# Tuning a minibinder against uroporphyrin-III C-methyltransferase

Target, bacterial uroporphyrin-III C-methyltransferase (possibly a single domain of it): MKIRLKRAYDAPQDDDGFRILVDRLWPRGVARDSARIDLWLKEIAPGDELRKWFAHEPAKWTEFRDRYFQELGDNPDAVGQLMMHVRRGLVTLVYGAKDREHNNAVALKEYLEKYLYCQMDN

Starting binder, 70 residues: QSFSIPELERLIKRTKRMVRRAERRVEAIEAAGAAAGSSEELEAVIQLLYYLEDLYDLKQRYKKRKEEQQ

The two are predicted to dock like this:
């Protein structure tokens, strides 16, 4: 089970595996036919109020991540759908944000990986 | 409210058994050829995630109690 991250504006690669867009909105200027998005799971994106409050401000990163984790904990259907794909093979989480280190996809990957590694102790 | 180290060890062992049981259920559904996103697969994965969350929380409490012994 492996999770990768890629900006929607980077070229899709054949070895990206299953490509899931995790933004609420489709990225501006990305044609649907060329994006190779296998699933647009907008239900997993941060809520609009959290997204607007964060506004890509790195100083807010720790609070954004904690609040987004709470939203994910309250959204088992979306998390479960994503996990079904992760269990079957490589998943690339696709995101639009310019900041590659402080974005919703980074937080989402962190959320999922801590639980995945608990499985491996068996 | 805090559990003792032996209590946490017992809870972790019990929760690991539940995780393994839930994992086998998901694997059986996947092996039977269920389409990705089926309601049966989704329900089984959600149950697995609940046990994994419990296990993660218990392991964090265990680490904290071990650190407090120093």
């Amino acid at each position: 089970m492996k999770i990768r991250l890629k900006r929607a504006y980077d070229a899709p690669q054949d070895d990206d595996g299953f490509r899931i867009l995790v933004d609420r909105l489709w990225p501006r200027g990305v044609a649907r036919d060329s994006a190779r998005i296998d699933l647009w799971l907008k239900e997993i994106a941060p809520g609009d109020e959290l997204r607007k409050w964060f506004a890509h401000e790195p100083a807010k990163w720790t609070e954004f991540r904690d609040r987004y984790f709470q939203e994910l904990g309250d959204n088992p259907d979306a998390v479960g759908q994503l996990m079904m794909h992760v269990r079957r093979g490589l998943v690339t989480l696709v995101y639009g944000a310019k900041d590659r280190e402080h974005n919703n996809a980074v937080a989402l990957k962190e959320y999922l990986e801590k639980y995945l590694y608990c499985q491996m102790d068996n | 409210q805090s559990f003792s180290i032996p209590e946490l060890e017992r809870l972790i062992k019990r929760t690991k058994r539940m995780v393994r049981r839930a994992e086998r259920r998901v694997e059986a559904i996947e092996a039977a050829g269920a389409a990705a996103g089926s309601s049966e697969e989704l329900e089984a994965v959600i149950q697995l995630l609940y046990y994994l969350e419990d296990l993660y929380d218990l392991k964090q409490r265990y680490k904290k109690r071990k650190e407090e012994q120093q």

The site is mainly helical, spanning target residues P76 to R88 and Y111 to N122. The binder's second helix lies across its largely nonpolar surface, including target V79, M83, M84, Y115 and C118, while acidic binder residues pair with target R87 and R88. All structures and binding outcomes here come from prediction, with nothing measured.

## 1. E41F and I46V

Binder E41 rests against target M84 and forms a salt bridge with R88, while binder I46 contacts target P76. For this pair of swaps, the predicted outcome is a large loss of affinity relative to the starting design.

The mutant has no reliable bound structure to inspect. Phenylalanine cannot make the salt bridge and valine has less reach than isoleucine, so either could contribute.

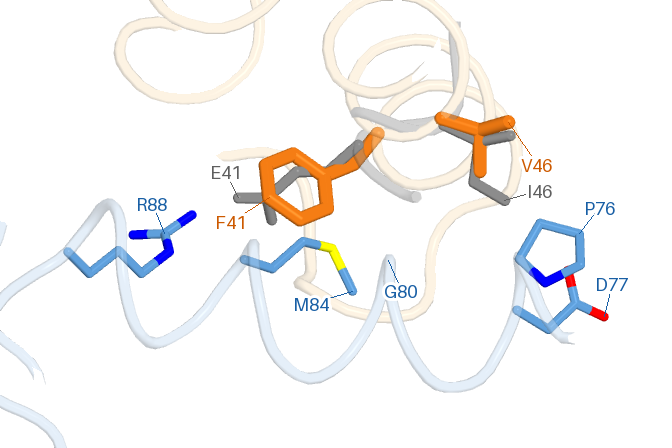
E41F and I46V overlaid on the earlier pose near target P76, M84 and R88, with old side chains gray, new ones orange and target residues blue. In every panel, a dashed line is a polar contact in that particular model; the text follows the consensus of the predictions, so the two can differ.

## 2. I46A and E53F

Binder I46 sits against target P76, and binder E53 only grazes target Y111 and Y115. Applied to the starting design, these swaps strongly disfavor predicted binding.

Again, no convincing complex emerges. Alanine may leave P76 uncovered, or the rigid phenylalanine ring may fit poorly beside the tyrosines.

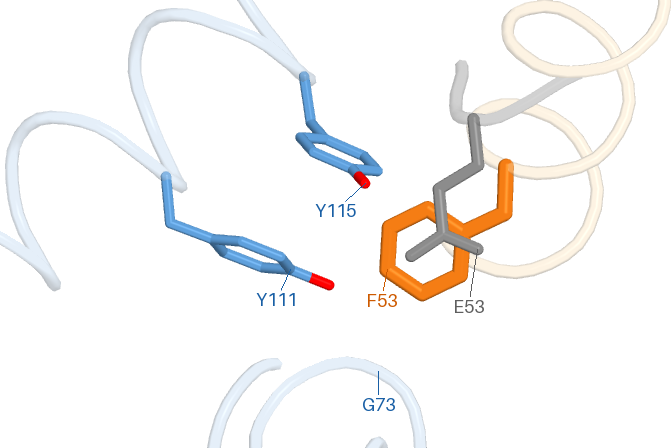
E53F beside target Y111 and Y115.

## 3. A35K and L49G

Binder A35 is a loop residue with no lasting target contact, whereas binder L49 lies on target V79 and M83. This mutant is predicted to perform far worse than the starting design.

Its placement on the target is uncertain. L49G is the likelier culprit, since glycine removes a hydrophobic side chain and tends to destabilize helices, but it is not tested alone.

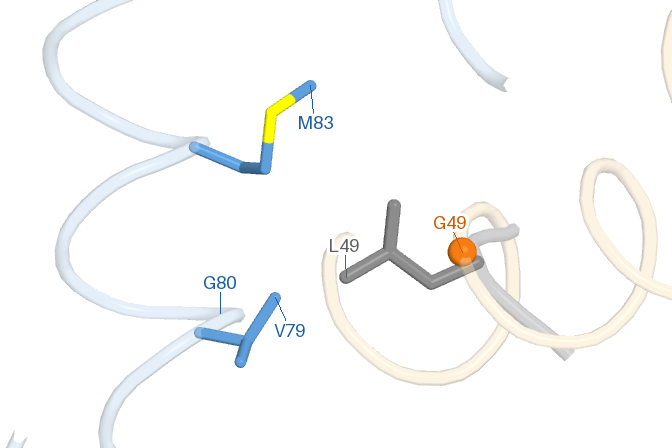
L49G overlaid on the earlier pose near target V79, G80 and M83.

## 4. E23D and L42Y

Binder E23 hydrogen-bonds to target Q119, and binder L42 nestles against target G80, Q81 and M84. Together, these interface swaps disfavor binding in the prediction, so the starting design stays.

D23 forms a salt bridge with target R87. Y42 hydrogen-bonds to target D77 and touches M84, but leaves G80 and Q81. Binder E53 also gains a hydrogen bond to target Y115. The new polar contacts may not repay the loss of leucine's close fit.

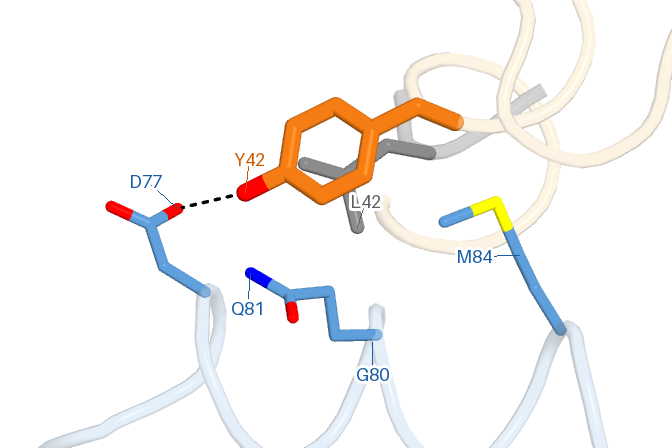
L42Y among target D77, G80, Q81 and M84.

## 5. E27A and E53I

Binder E27 just brushes target R87, and binder E53 does the same to target Y111 and Y115. The predicted result is a gain of affinity, making this mutant the best design so far. Both swaps carry forward.

A27 remains marginal, but I53 now packs against Y115. Binder E23 gains a salt bridge to R87, binder V45 and L48 reach target M83, and binder L52 loses Y115. A nonpolar side chain plausibly suits the tyrosine ring better than a carboxylate, although removing E27 may also help.

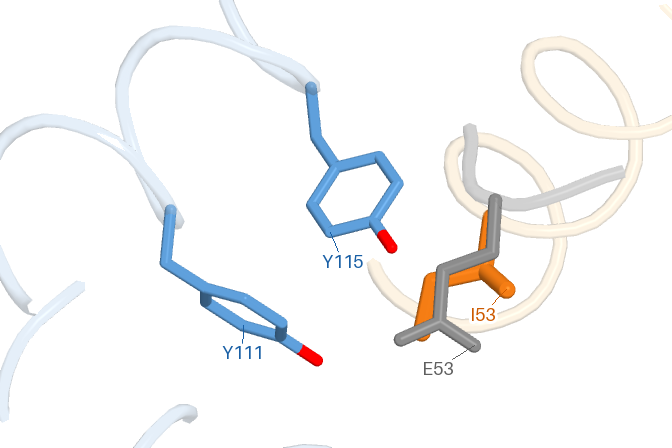
E53I next to target Y111 and Y115.

## 6. K16Q and K59L

Binder K16 lightly touches target D121 and N122. Binder K59 lies against target C118, hydrogen-bonds to its backbone and forms a salt bridge with D121. Introduced into the best design so far, the swaps weigh heavily against predicted binding.

No dependable pose results. Leucine can make neither of K59's polar interactions, and both swaps remove positive charge near D121, which may explain the drop.

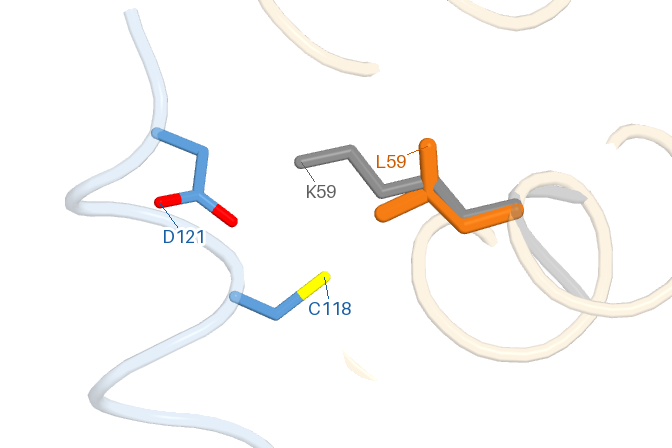
K59L overlaid on the earlier pose near target C118 and D121.

## 7. E23T and L55Y

Binder E23 pairs with target R87, and binder L55 rests on target C118. In the model, this mutant does worse than the best design so far.

T23 hardly reaches R87. Y55 spreads over target C118, Q119 and M120, while binder K59 loses both its packing and its hydrogen bond to C118. The lost polar interactions may outweigh the tyrosine's wider coverage.

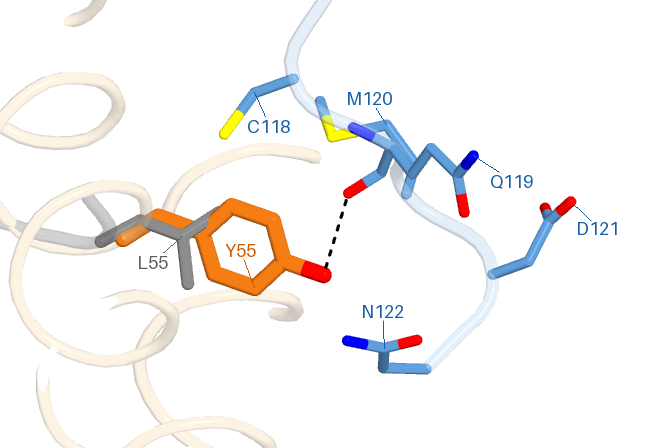
L55Y beside target C118, Q119 and M120.

## 8. A36I and L55F

Binder A36, in the loop, touches target R88, and binder L55 contacts target C118. These swaps favor predicted binding, and both carry forward in a new best design so far.

I36 covers target M84 and H85 as well as R88, and F55 extends to target Q119. Binder K59 stops packing against C118 but keeps the backbone hydrogen bond. Added nonpolar coverage probably helps, though this pair cannot show which swap supplies the benefit.

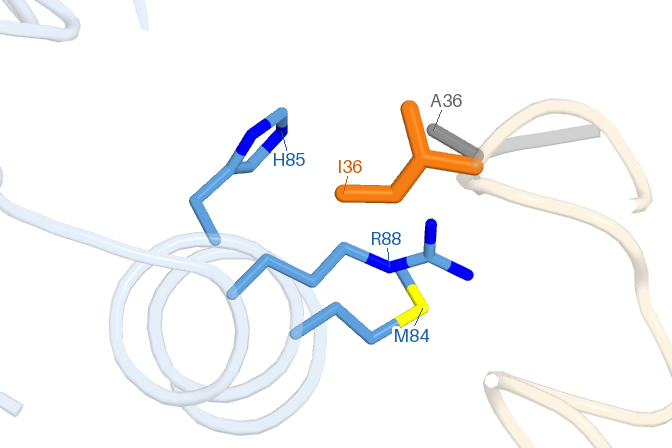
A36I against target M84, H85 and R88.

## 9. I46F and L48M

Binder I46 now lies against target P76 and D77, and binder L48 against target M83. Here the prediction is a large loss of affinity compared with the best design so far.

The mutant finds no trustworthy binding position. Both swaps stay hydrophobic, so shape may be the problem: phenylalanine could crowd P76, or flexible methionine could fit less snugly than leucine.

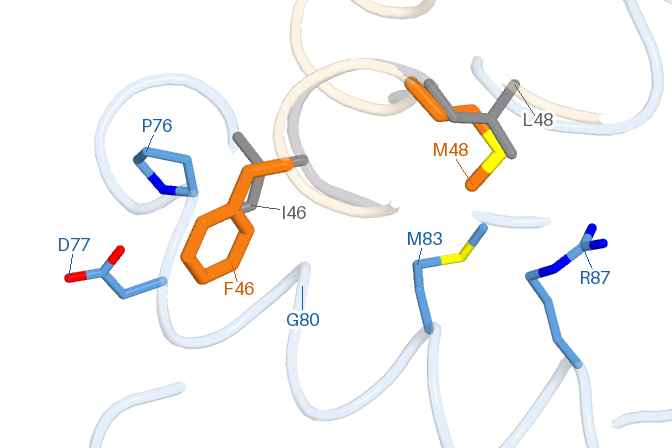
I46F and L48M near target P76, D77 and M83.

## 10. L48Y and L52V

Binder L48 contacts target M83, and binder L52 contacts target Q119. Made in the best design so far, these swaps sharply disfavor modelled binding.

Y48 still touches M83, V52 shifts to target Y115 and C118, and the backbone of binder A34 gains a hydrogen bond to target R88. However, binder F55 loses Q119 and binder K59 loses its hydrogen bond to C118. Changing side-chain sizes mid-helix may unseat the helix's far end.

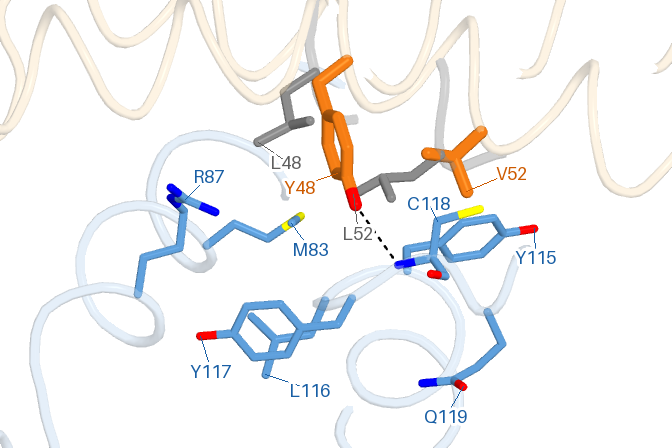
L48Y and L52V near target M83, Y115, C118 and Q119.

## 11. F55L and R61Q

Binder F55 covers target C118 and Q119, while binder R61 has no persistent target contact. This mutant is predicted to perform on a par with the best design so far, which is retained.

L55 touches only C118, and Q61 makes no steady contact either. The ring at 55 appears dispensable, which indirectly points to A36I as the more useful swap in mutant 8.

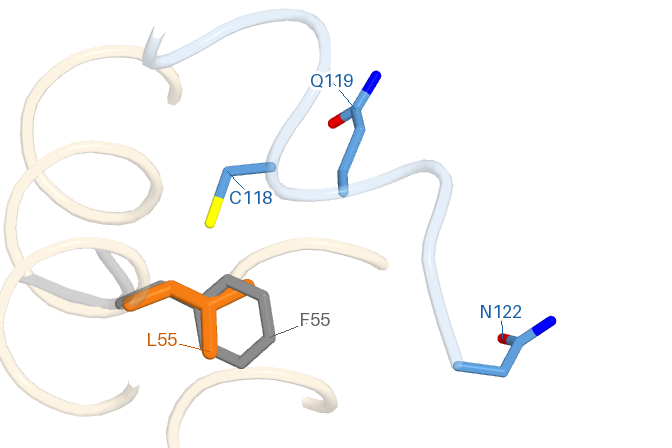
F55L beside target C118 and Q119.

## 12. E30D and V45I

Binder E30 forms a salt bridge with target R87, and binder V45 sits on target G80, M83 and M84. These chemically conservative swaps strongly disfavor predicted binding.

D30 pairs with target R88 instead, and I45 keeps valine's partners. Binder E23 trades R87 for a hydrogen bond to target Q119, and binder I36 loses M84. R87 is thus left without its acidic partners. The shorter acid could be responsible, or the extra bulk over G80 could shift the binder.

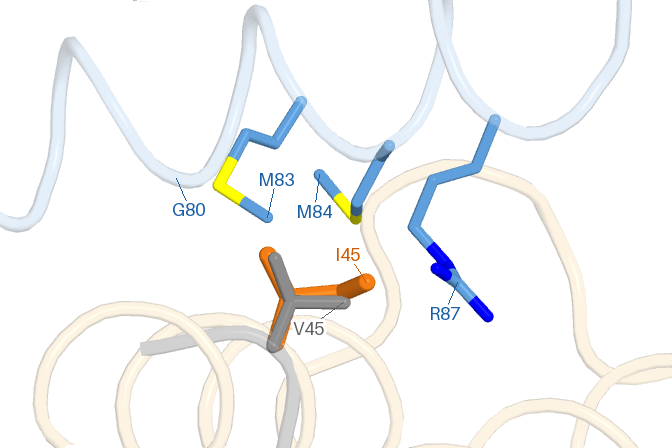
V45I against target G80, M83 and M84, with R87 nearby.

## 13. Y50F and F55L

Binder Y50 leans on target P76, and binder F55 on target C118 and Q119. The predicted outcome is essentially unchanged affinity, and neither swap is kept.

F50 still contacts P76, and this time L55 reaches both C118 and Q119. The Y50 hydroxyl seems unnecessary, and leucine again appears adequate at 55.

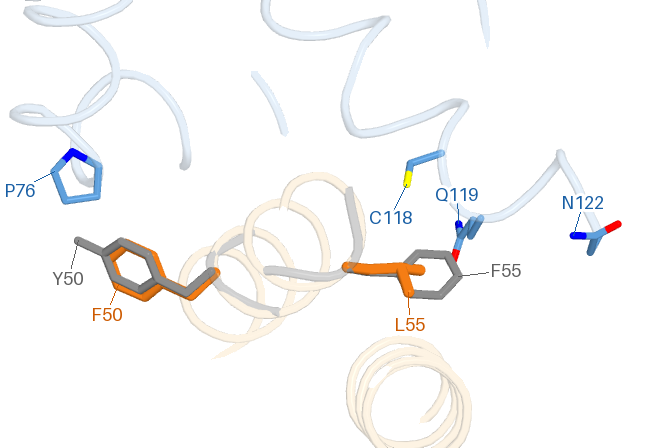
Y50F and F55L near target P76, C118 and Q119.

## 14. E23D and I53M

Binder E23 is paired with target R87, and binder I53 rests on target Y115. Applied to the best design so far, these swaps are about neutral for predicted binding and are not adopted.

D23 keeps the salt bridge, M53 keeps Y115, and binder K59 picks up a salt bridge to target D121. Position 53 seems content with either nonaromatic hydrophobic side chain. The tolerance of D23 also casts suspicion on L42Y in mutant 4, though the background differs.

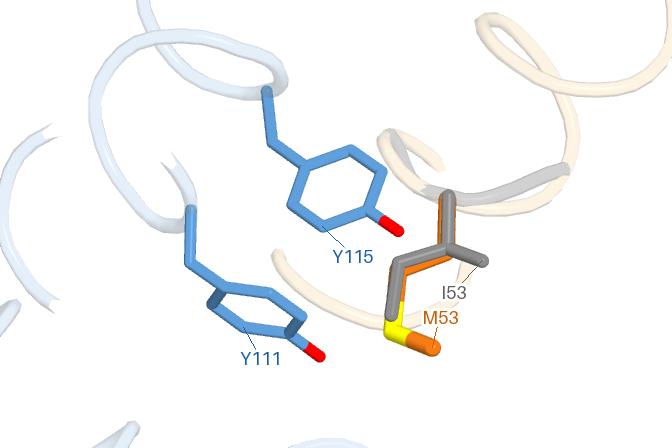
I53M next to target Y111 and Y115.

## 15. E23N and I46V

Binder E23 makes its salt bridge to target R87, and binder I46 touches target P76 and D77. The model puts this mutant roughly level with the best design so far, which stays in place.

N23 hydrogen-bonds to target R87 and Q119, so a charge at 23 appears optional if polar bonding survives. V46 keeps P76 but not D77. Its acceptance here suggests that E41F was the main problem in mutant 1, again on a different background.

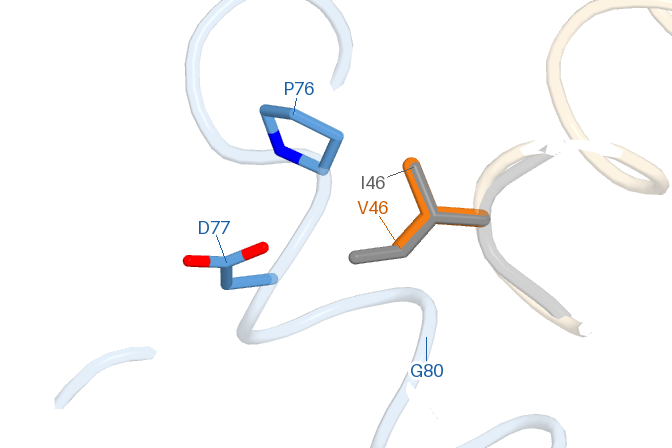
I46V near target P76, D77 and G80.

## 16. E23W and K59T

Binder E23 engages target R87, and binder K59 hydrogen-bonds to the backbone of target C118. Swapping these interface residues is predicted to impair binding severely.

W23 packs against target M1, R87 and L116, but the salt bridge is gone, and T59 makes no stable contact. Threonine is probably too short to replace lysine, and the tryptophan's packing apparently cannot compensate for the lost polar links.

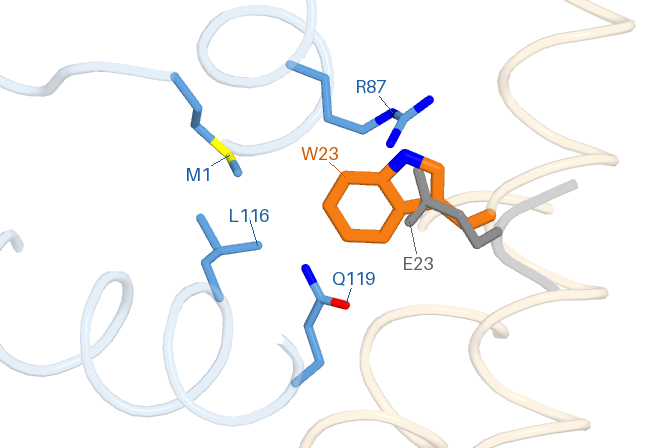
E23W among target M1, R87, L116 and Q119.

## 17. E30M and E41K

Binder E30 pairs with target R87, while binder E41 pairs with target R88 and lies against M84. The predicted outcome is a large loss of affinity.

No credible bound arrangement is found. Both salt bridges become impossible, and K41 would bring positive charge toward the arginines, so electrostatics is a likely cause.

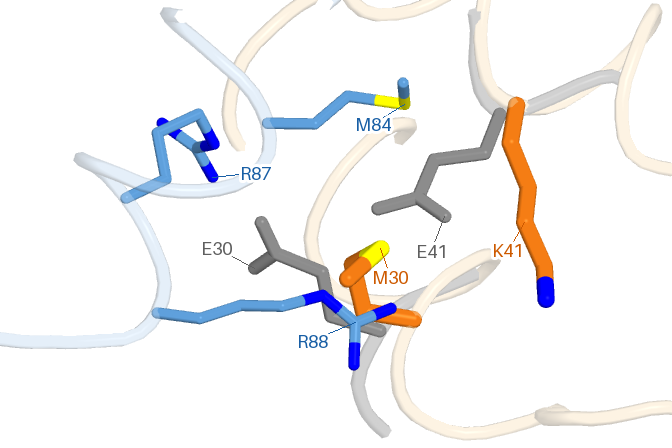
E30M and E41K overlaid on the earlier pose near target M84, R87 and R88.

## What this target wants

The best design overall is mutant 8, carrying E27A, A36I, E53I and L55F. It is predicted to bind far better than the start, with a confidently modelled interface.

Final binder: QSFSIPELERLIKRTKRMVRRAERRVAAIEAAGAAIGSSEELEAVIQLLYYLIDFYDLKQRYKKRKEEQQ

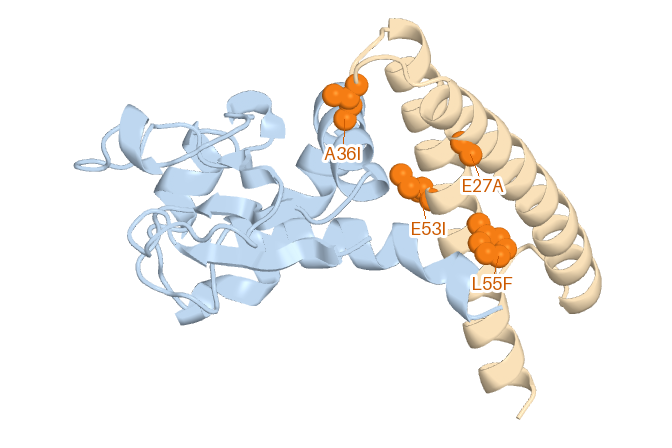
The final complex, with the target pale blue, the binder pale orange and side chains that differ from the start as orange spheres.

The predictions favor a closely fitted hydrophobic face on the binder's second helix. Binder L42, V45, L48 and L49 cover the target patch from V79 to M84, with isoleucine or valine at 46 and tyrosine or phenylalanine at 50 against P76. Further along, they favor isoleucine or methionine at 53 against target Y115, leucine or phenylalanine at 55 against C118, and keeping L52 and Y56 alongside. In the loop, isoleucine at 36 extends coverage over target M84 and H85.

Around that face, they favor glutamates at binder 30 and 41 for target R87 and R88, glutamate, aspartate or asparagine at 23 for R87, and lysine at 59 for the C118 backbone.

Every swap was tested in a pair, so individual blame remains an inference. Still, the predictions argue against removing those polar partners, placing aromatic rings at binder 42, 46 or 48, enlarging V45, shrinking L52, or cutting 46 and 49 down to alanine and glycine. They favor added hydrophobic contact where it leaves the existing fit and polar anchors intact.